# Fitting a minibinder to a methyltransferase-family DNA binding protein

The surface this binder covers centers on a helical stretch rich in glycine and tryptophan. Glycines have no side chain, so they leave the backbone open to a partner, while the tryptophans offer broad aromatic faces. Arginines, glutamates and a histidine lie around them. The patch belongs to our target, the methylated-DNA-(protein)-cysteine S-methyltransferase DNA binding protein.

Target sequence: MQQEPDEFAELVLEVAERIPPGRVLSYGDVAELLGRGGPRQVGRVMARWGGGVPWWRVIRADGSPPPGHEVRALQEYLAEGTPLGQDGTRVDMRRARWDGRS

Starting sequence of the 72-residue minibinder: MDFERFLNSVDPEKGGIELAEYAARVIARGLEDEALRFLEENEDKYGELAVQYLFFLRRFREKGQLKYYLRR

This is the structural model for those sequences.
């Protein structure tokens, strides 16, 4: 059994580390950027290993941060200037989505 | 800090953010050697969590990510 992140997990974490402050990707966006896997597989990597990267920048497609971490994620969004939706509880994905370049 | 109580509450497949936050607090309190010794003495019980903890510790030191968990 693999005890450390495998190649796919390392690629996911590397993408997460490259997302600039104020930008986000959905789990599906990460999979599309990598050209492999899907949102479920990306989510599993983030749940196991994402604590060591800016995990608040990899979120659900509806703009919701990981369950149970909403307060901490919101603090980071406010600090980074991440566009929020009208009710202030979700990220505005249309404005915040990173284009994968920087 | 009650290492055993916390570690018994963490699912290694789902609790990576919580474990990383705990690791950061352990480091902030200067207790990382004590935590590592506890995990080494209890490796049979916590093997996967020890691997995750070491992974987060290395990333915190190599990538500078600890600042996200210790800022005020």
């Amino acid at each position: 059994m693999q005890q450390e992140p495998d190649e796919f997990a390392e690629l996911v974490l590397e993408v997460a580390e490259r997302i600039p402050p104020g930008r986000v990707l959905s789990y599906g966006d990460v999979a599309e950027l990598l050209g492999r896997g899907g949102p479920r597989q990306v989510g599993r990597v983030m749940a196991r290993w994402g604590g060591g990267v800016p995990w608040w920048r990899v979120i659900r497609a509806d703009g919701s941060p990981p369950p149970g971490h909403e307060v901490r994620a919101l603090q980071e969004y406010l600090a980074e200037g991440t566009p929020l939706g009208q009710d202030g509880t979700r990220v505005d994905m249309r404005r915040a989505r990173w284009d994968g370049r920087s | 800090m009650d290492f055993e109580r916390f570690l018994n509450s963490v699912d290694p497949e789902k609790g990576g953010i919580e474990l990383a936050e705990y690791a950061a607090r352990v480091i902030a309190r200067g207790l990382e050697d004590e935590a590592l010794r506890f995990l080494e003495e209890n490796e049979d019980k916590y093997g996967e969590l020890a691997v995750q903890y070491l992974f987060f510790l290395r990333r915190f030191r190599e990538k500078g990510q600890l600042k996200y968990y210790l800022r005020r």

Every structure and binding outcome here is a computational prediction, and none comes from an assay.

At the start, the binder's second helix lies against target Ala47, Gly51, Trp55 and His69. Its third helix covers target Pro5, Leu13 and Trp49 and reaches Glu17, while its fourth meets target Trp56, Arg72 and Glu76. A script picks the replacements, and each design is compared with the parent sequence, meaning the best one found up to that point.

## Ala20 to Thr

As a result of changing Ala20 to Thr, predicted affinity falls. Alanine, in the binder's second helix, rests against target Gly51, but with threonine the complex has no reliable modelled arrangement. A branched side chain may be too bulky so close to the target's backbone. Alanine stays.

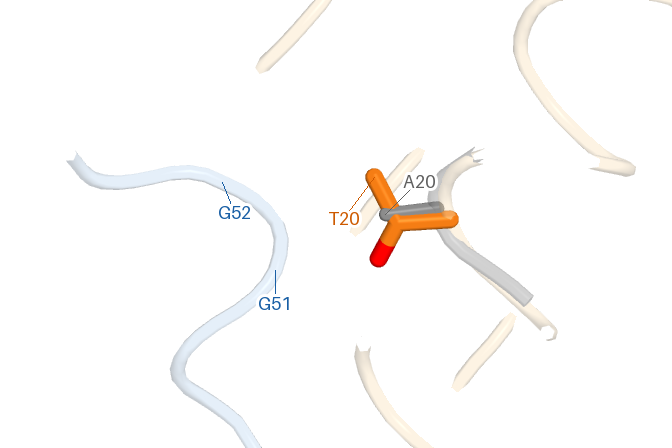
Binder Ala20 to Thr, with the old side chain in gray, the new one in orange and target Gly51 and Gly52 in blue. Here and below, any dashes link polar atoms that lie close in one sampled model; only those that persist from model to model count as bonds in the text.

## Lys14 to Asn and Tyr68 to Arg

With Lys14 to Asn and Tyr68 to Arg, the binder is predicted to hold the target about as tightly. Loop position 14 only grazes target Ala47 either way. In the fourth helix, arginine keeps tyrosine's contact with target Trp56, but loses the backbone hydrogen bond to target Arg72 and puts a positive charge near target Arg57.

Binder Tyr69 and Arg71 also lose their bonds to target Trp55 and Glu76, while binder Glu13 gains a salt bridge to target Arg48. These shifts may offset each other. Neither replacement is kept.

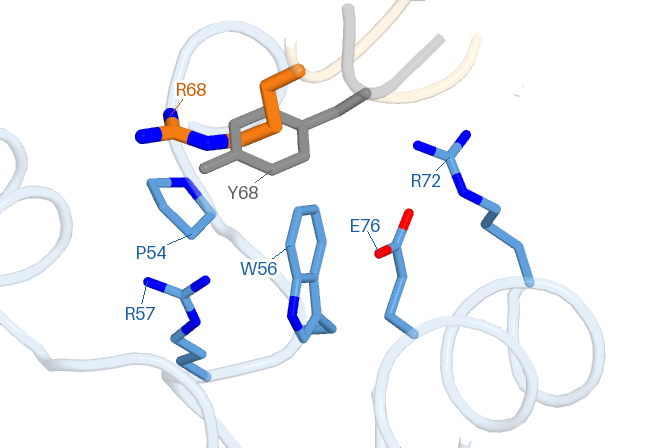
Binder Tyr68 to Arg, with target Trp56, Arg57, Arg72 and Glu76.

## Gln65 to Phe

Next comes Gln65 to Phe, and computed affinity improves. The glutamine, in the fourth helix, only skims target Glu17, Gly52 and Pro54. Phenylalanine settles against target Gly52, Val53, Pro54 and Trp56, a largely nonpolar patch that should suit an aromatic ring better than a polar amide. That gain apparently outweighs a lost salt bridge between binder Lys63 and target Glu17. This design becomes the parent sequence.

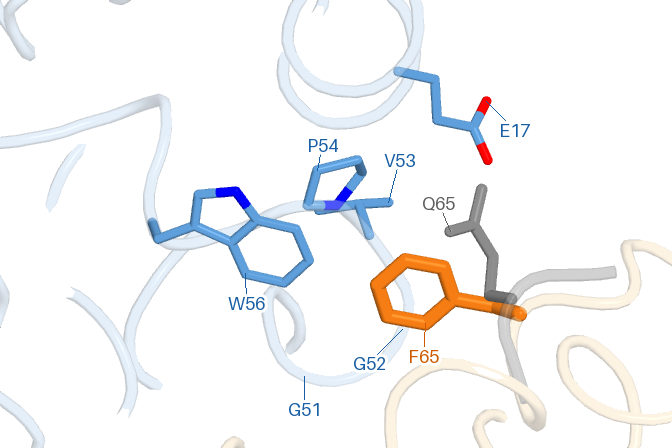
Binder Gln65 to Phe, with target Gly52, Val53, Pro54 and Trp56.

## Phe56 to Trp and Arg58 to Ala

Against the target, the design combining Phe56 to Trp and Arg58 to Ala is predicted to do worse than the parent sequence. Both sit in the third helix. Tryptophan retains phenylalanine's contacts with target Trp49, Gly51 and Gly52 and adds Gly50, while position 58 has no lasting contact in either form. Binder Arg59 pairs with target Glu10, and binder Val51 leaves target Glu4.

The larger ring may fit awkwardly, or Arg58 may support the binder's fold. The two effects cannot be separated, and both replacements are dropped.

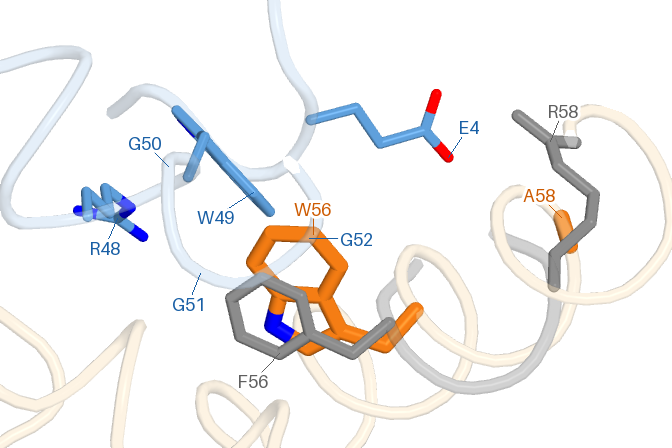
Binder Phe56 to Trp and Arg58 to Ala, with target Trp49, Gly50, Gly51 and Gly52.

## Lys63 to Arg

Changing Lys63 to Arg brings neither a gain nor a loss in predicted affinity. This third-helix lysine hardly reaches target Glu17, whereas arginine forms a salt bridge with it. Charged groups give up favorable interactions with water when they pair, which may cancel the benefit. The parent sequence keeps lysine.

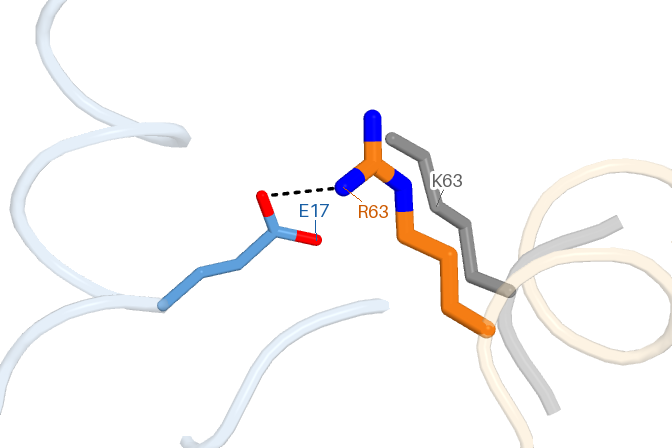
Binder Lys63 to Arg beside target Glu17.

## Tyr68 to Phe

With Tyr68 to Phe, modelled binding is about as tight as before. Phenylalanine preserves both the contact with target Trp56 and the backbone hydrogen bond to target Arg72, and binder Lys63 regains its bridge to target Glu17. The tyrosine hydroxyl seems dispensable, but removing it offers no advantage, so Tyr68 remains.

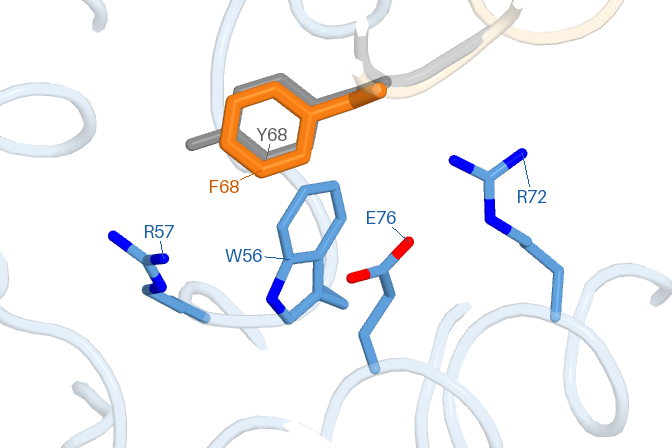
Binder Tyr68 to Phe, with target Trp56, Arg57, Arg72 and Glu76.

## Glu13 to Val

For Glu13 to Val, computed affinity worsens. Both side chains make only glancing contact with target Arg44, Ala47 and Arg48, so the contacts do not explain the drop. Plausibly, a negative charge in this binder loop suits the nearby target arginines better than a nonpolar group does. Valine is discarded.

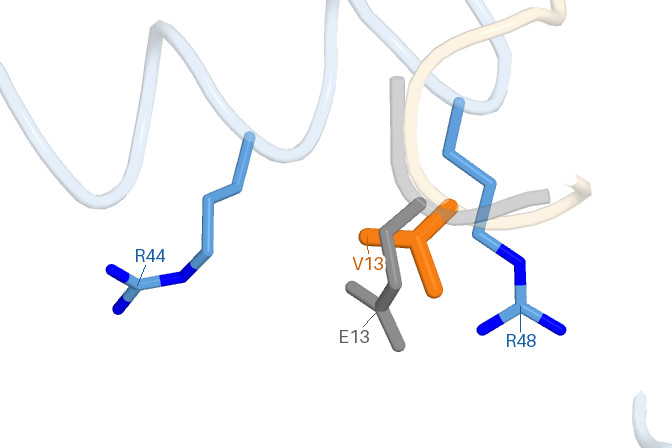
Binder Glu13 to Val near target Arg44 and Arg48.

## Ala50 to Arg and Gln52 to Met

The design carrying Ala50 to Arg and Gln52 to Met is predicted to outperform the parent sequence. Both are in the third helix, where position 50 has no persistent contact before or after. Binder Gln52 leans on target Trp49 and hydrogen bonds to the backbone of target Arg48. Methionine gives up that bond and lies against both residues, while binder Val51 loses touch with target Glu4.

A flexible, nonpolar side chain may suit the tryptophan ring and the hydrocarbon stem of target Arg48, although binder Arg50 could also help indirectly. The credit belongs to the pair, and both are carried forward.

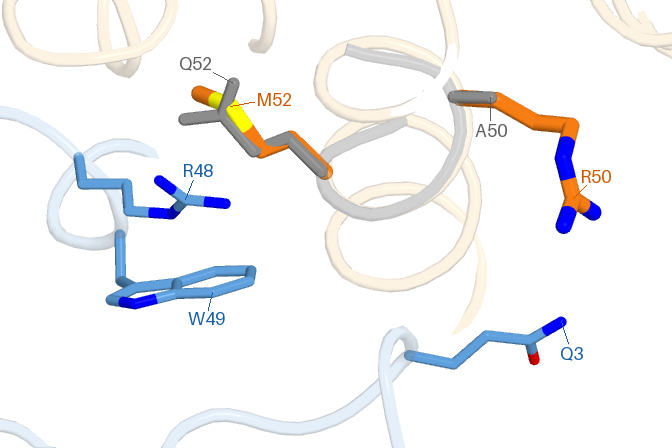
Binder Gln52 to Met and Ala50 to Arg, with target Gln3, Arg48 and Trp49.

## Glu13 to Asp and Phe56 to Ile

After Glu13 to Asp and Phe56 to Ile, predicted affinity is essentially unchanged. Aspartate turns a faint contact with target Arg48 into a salt bridge, and binder Lys63 pairs with target Glu17. Isoleucine, however, gives up the ring's contacts with target Trp49, Gly51 and Gly52. The new charge pairs may compensate, or the ring may matter less than its position suggests. Neither replacement is adopted.

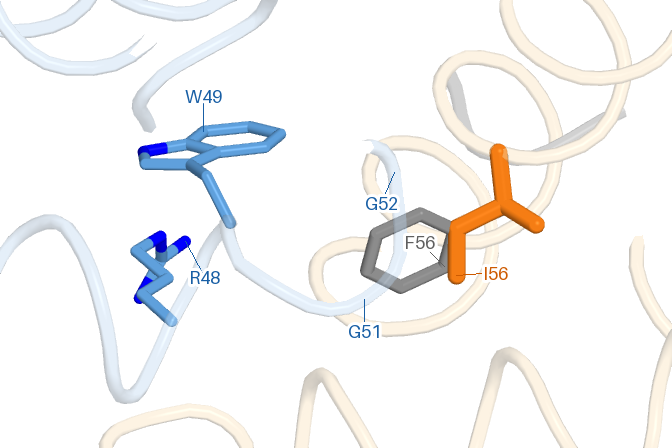
Binder Phe56 to Ile, with target Arg48, Trp49, Gly51 and Gly52.

## Lys63 to Arg, revisited

With Lys63 to Arg, now alongside Arg50 and Met52, the binder is expected to bind just as tightly as the parent sequence. Arginine replaces lysine's fleeting contact with close packing and a salt bridge to target Glu17. Binder Val51 also reaches target Glu4, and binder Arg59 pairs with target Glu10. Again the extra contacts bring no evident benefit, and lysine stays.

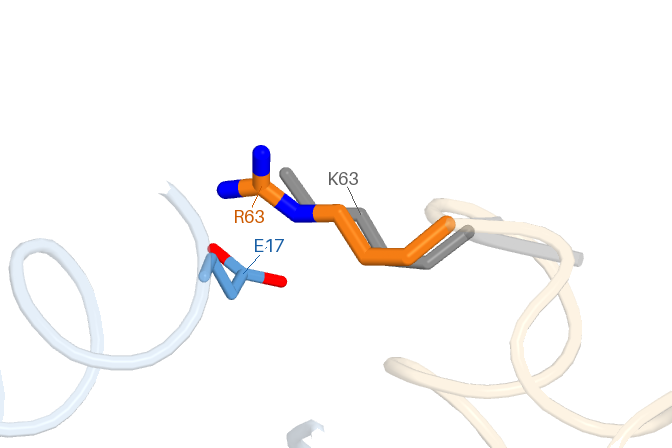
Binder Lys63 to Arg, shown with target Glu17.

## Pro12 to Ile

The next replacement is Pro12 to Ile, and computed affinity declines. Either residue merely brushes target Arg48. Binder Glu13 and Lys63 actually gain salt bridges to target Arg48 and Glu17, so the contacts leave the result unexplained. Proline restricts backbone motion and may hold this loop in a useful shape. It is retained.

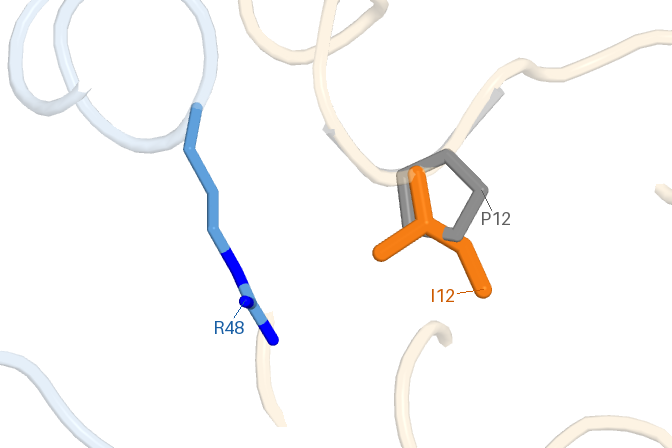
Binder Pro12 to Ile near target Arg48.

## Arg59 to Ala

The Arg59 to Ala design is predicted to perform on par with the parent sequence. From the third helix, arginine forms a salt bridge with target Glu17, rests on target Gly52 and hydrogen bonds to that glycine's backbone. Alanine keeps only a slight touch on the glycine.

Meanwhile, binder Phe65 shifts from target Pro54 and Trp56 toward Glu17, and binder Tyr69 settles onto target Gly51. This rearrangement may absorb the loss, and a well-connected residue is evidently not always essential. The parent sequence is unchanged.

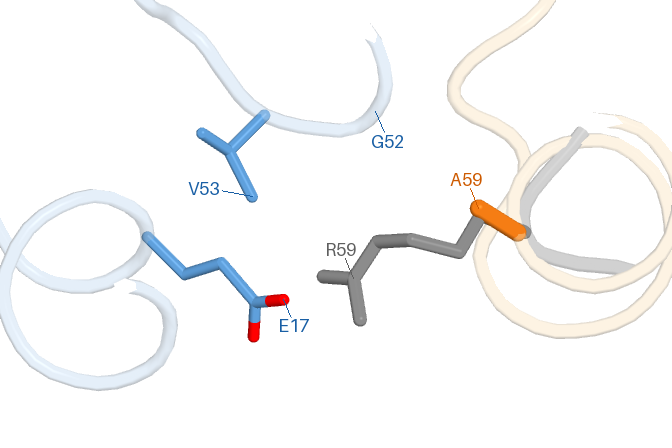
Binder Arg59 to Ala, with target Glu17, Gly52 and Val53.

## Arg59 to Lys

As a result of Arg59 to Lys, modelled affinity is neither gained nor lost. Lysine keeps the bridge to target Glu17 and the contact with target Gly52, but not the backbone hydrogen bond. Binder Lys63 also pairs with that glutamate. Taken with the alanine result, this suggests a tolerant position. Arg59 stays.

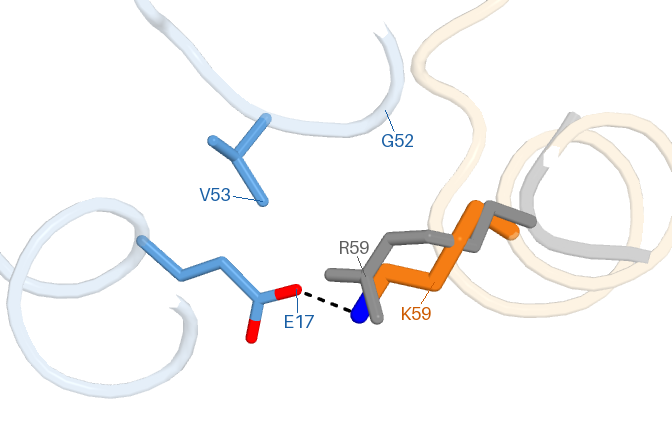
Binder Arg59 to Lys, with target Glu17, Gly52 and Val53.

## Lys14 to Arg

With Lys14 to Arg, the binder is predicted to bind about as tightly. Both residues are positively charged, and both only graze target Ala47 from the binder's loop. The target probably sees little difference, and the replacement is not kept.

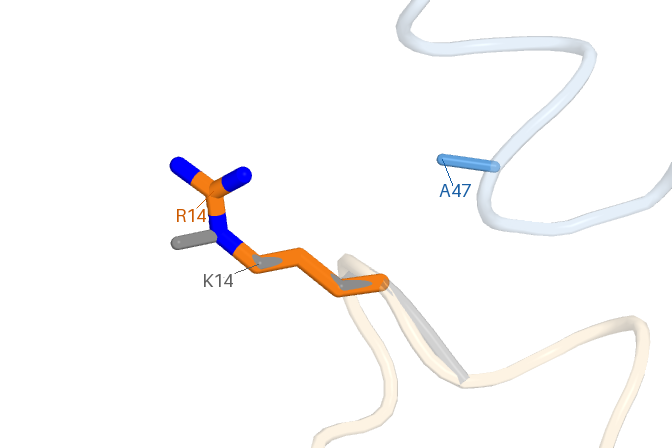
Binder Lys14 to Arg near target Ala47.

## Phe55 to Trp

For Phe55 to Trp, computed affinity holds steady. Either ring, projecting from the third helix, covers target Pro5, Leu13 and Trp49. Elsewhere, binder Val51 meets target Glu4 and binder Arg72 hydrogen bonds to target Gln75. This nonpolar site seems to accommodate a larger ring without rewarding it, so phenylalanine remains.

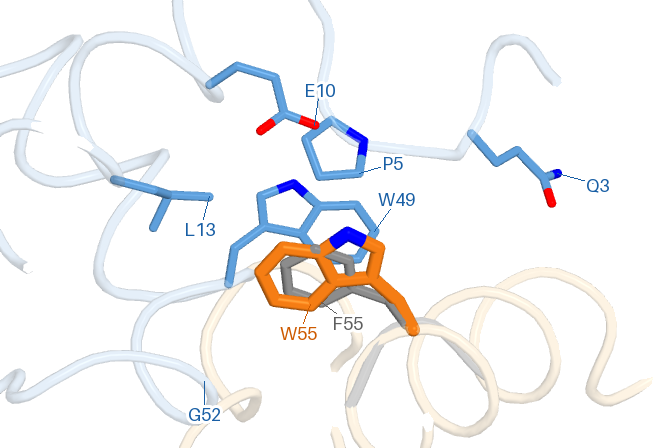
Binder Phe55 to Trp, with target Pro5, Leu13 and Trp49.

## Arg50 to Asn and Arg72 to Glu

The design with binder Arg50 to Asn and Arg72 to Glu is predicted to fare worse than the parent sequence. Neither position, in the third helix and at the chain's end respectively, engages the target consistently before or after, so direct contacts offer no explanation. Together the replacements make the binder more negative, which might disturb its fold or its longer-range attraction to the target. Both are dropped.

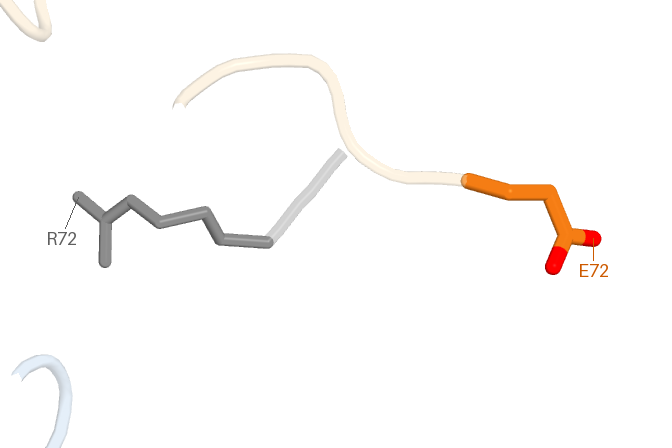
Binder Arg72 to Glu, with the old binder laid onto the new pose and no target residue close enough to draw.

## Ala20 to Asn

Changing Ala20 to Asn costs predicted affinity. Asparagine keeps alanine's contact with target Gly51 and even adds a hydrogen bond to its backbone. Binder Phe65, though, leaves target Trp56 and meets target Glu17, which also pairs with binder Lys63. As with threonine, the likely problem is space: a larger residue here may nudge other parts of the interface out of place. Alanine is kept.

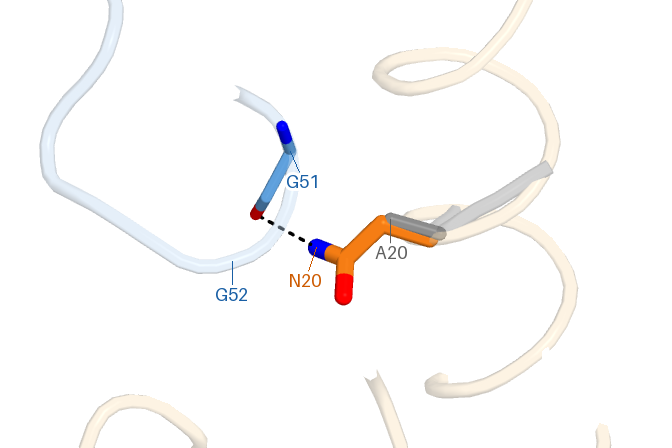
Binder Ala20 to Asn, with target Gly51 and Gly52.

## Glu18 to Asn and Val51 to Leu

With Glu18 to Asn and Val51 to Leu, the binder is expected to bind less tightly. In the second helix, Glu18 lies against target His69 and hydrogen bonds to it, whereas the shorter asparagine scarcely reaches it. In the third, leucine touches target Gln3 just as valine does. Binder Ile17 loses target Pro66, and binder Lys63 gains its bridge to target Glu17.

The loosened contact around the histidine is a plausible cause, but leucine cannot be ruled out. Neither replacement goes forward.

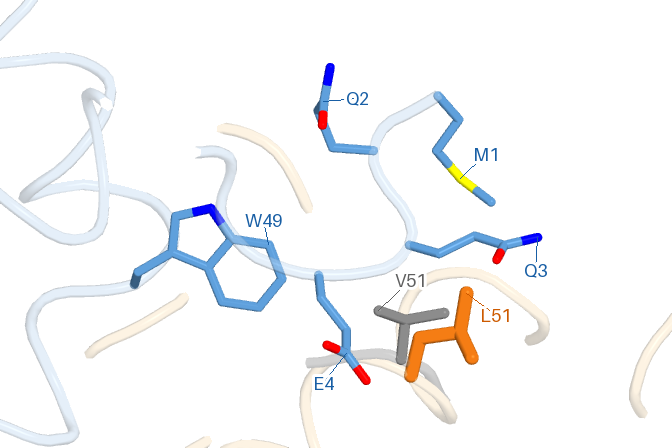
Binder Val51 to Leu, with target Gln2, Gln3, Glu4 and Trp49.

## Ala35 to Phe

Next is Ala35 to Phe, and computed affinity improves. Neither residue at this third-helix position makes lasting contact with the target. Binder Lys63 gains its bridge to target Glu17, but that also appears in designs that tie or lose, so it is a poor explanation. The ring may instead improve packing within the binder. The replacement is kept.

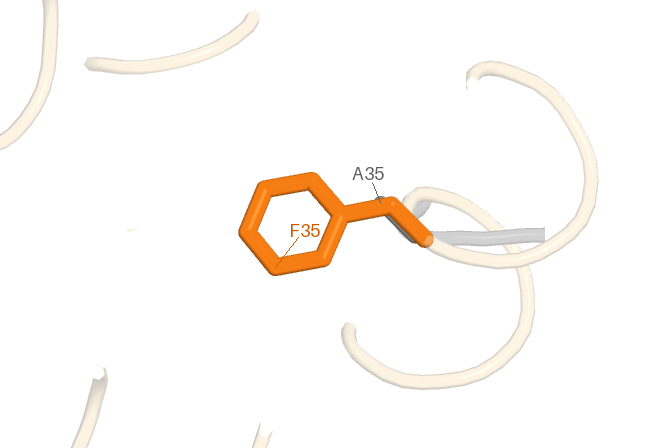
Binder Ala35 to Phe, with no target residue close enough to draw.

## The resulting binder

The best design overall combines Gln65 to Phe, Ala50 to Arg, Gln52 to Met and Ala35 to Phe. It is predicted to bind far better than the starting design, and its interface, which also includes a salt bridge from binder Glu48 to target Arg48, is modelled with confidence.

Final sequence: MDFERFLNSVDPEKGGIELAEYAARVIARGLEDEFLRFLEENEDKYGELRVMYLFFLRRFREKGFLKYYLRR

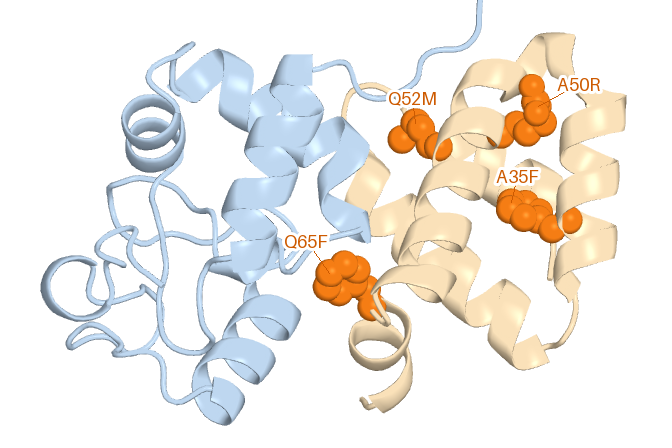
The whole final complex, with the target in pale blue, the binder in pale orange and side chains that differ from the start as orange spheres.

## What this target wants from a binder

The predictions favor nonpolar side chains over the target's glycine and tryptophan patch. The clearest case is binder Phe65 against target Gly52, Val53 and Pro54. Around target Trp49, the favored arrangement has binder Met52, introduced together with Arg50, an aromatic ring at position 55, and Phe56, although isoleucine there is tolerated alongside Asp13. Binder position 20 is best kept small where it faces target Gly51.

Binder Gly16, Ile17, Glu18, Tyr68 and Tyr69 extend the interface across target Ala47, Trp55, Trp56 and His69, though of these only Tyr68 is varied alone. Away from the center, the predictions favor proline at binder position 12, an acidic residue at 13 and phenylalanine at 35. Binder positions 59 and 63 are permissive, and their salt bridges to target Glu17 make little computed difference.

The predictions argue against enlarging binder Ala20 or putting branched nonpolar residues at positions 12 and 13. They also disfavor Trp56 with Ala58, Asn18 with Leu51, and Asn50 with Glu72, each judged only as a pair. On this surface, a close nonpolar fit appears to do more for predicted affinity than an extra hydrogen bond or salt bridge.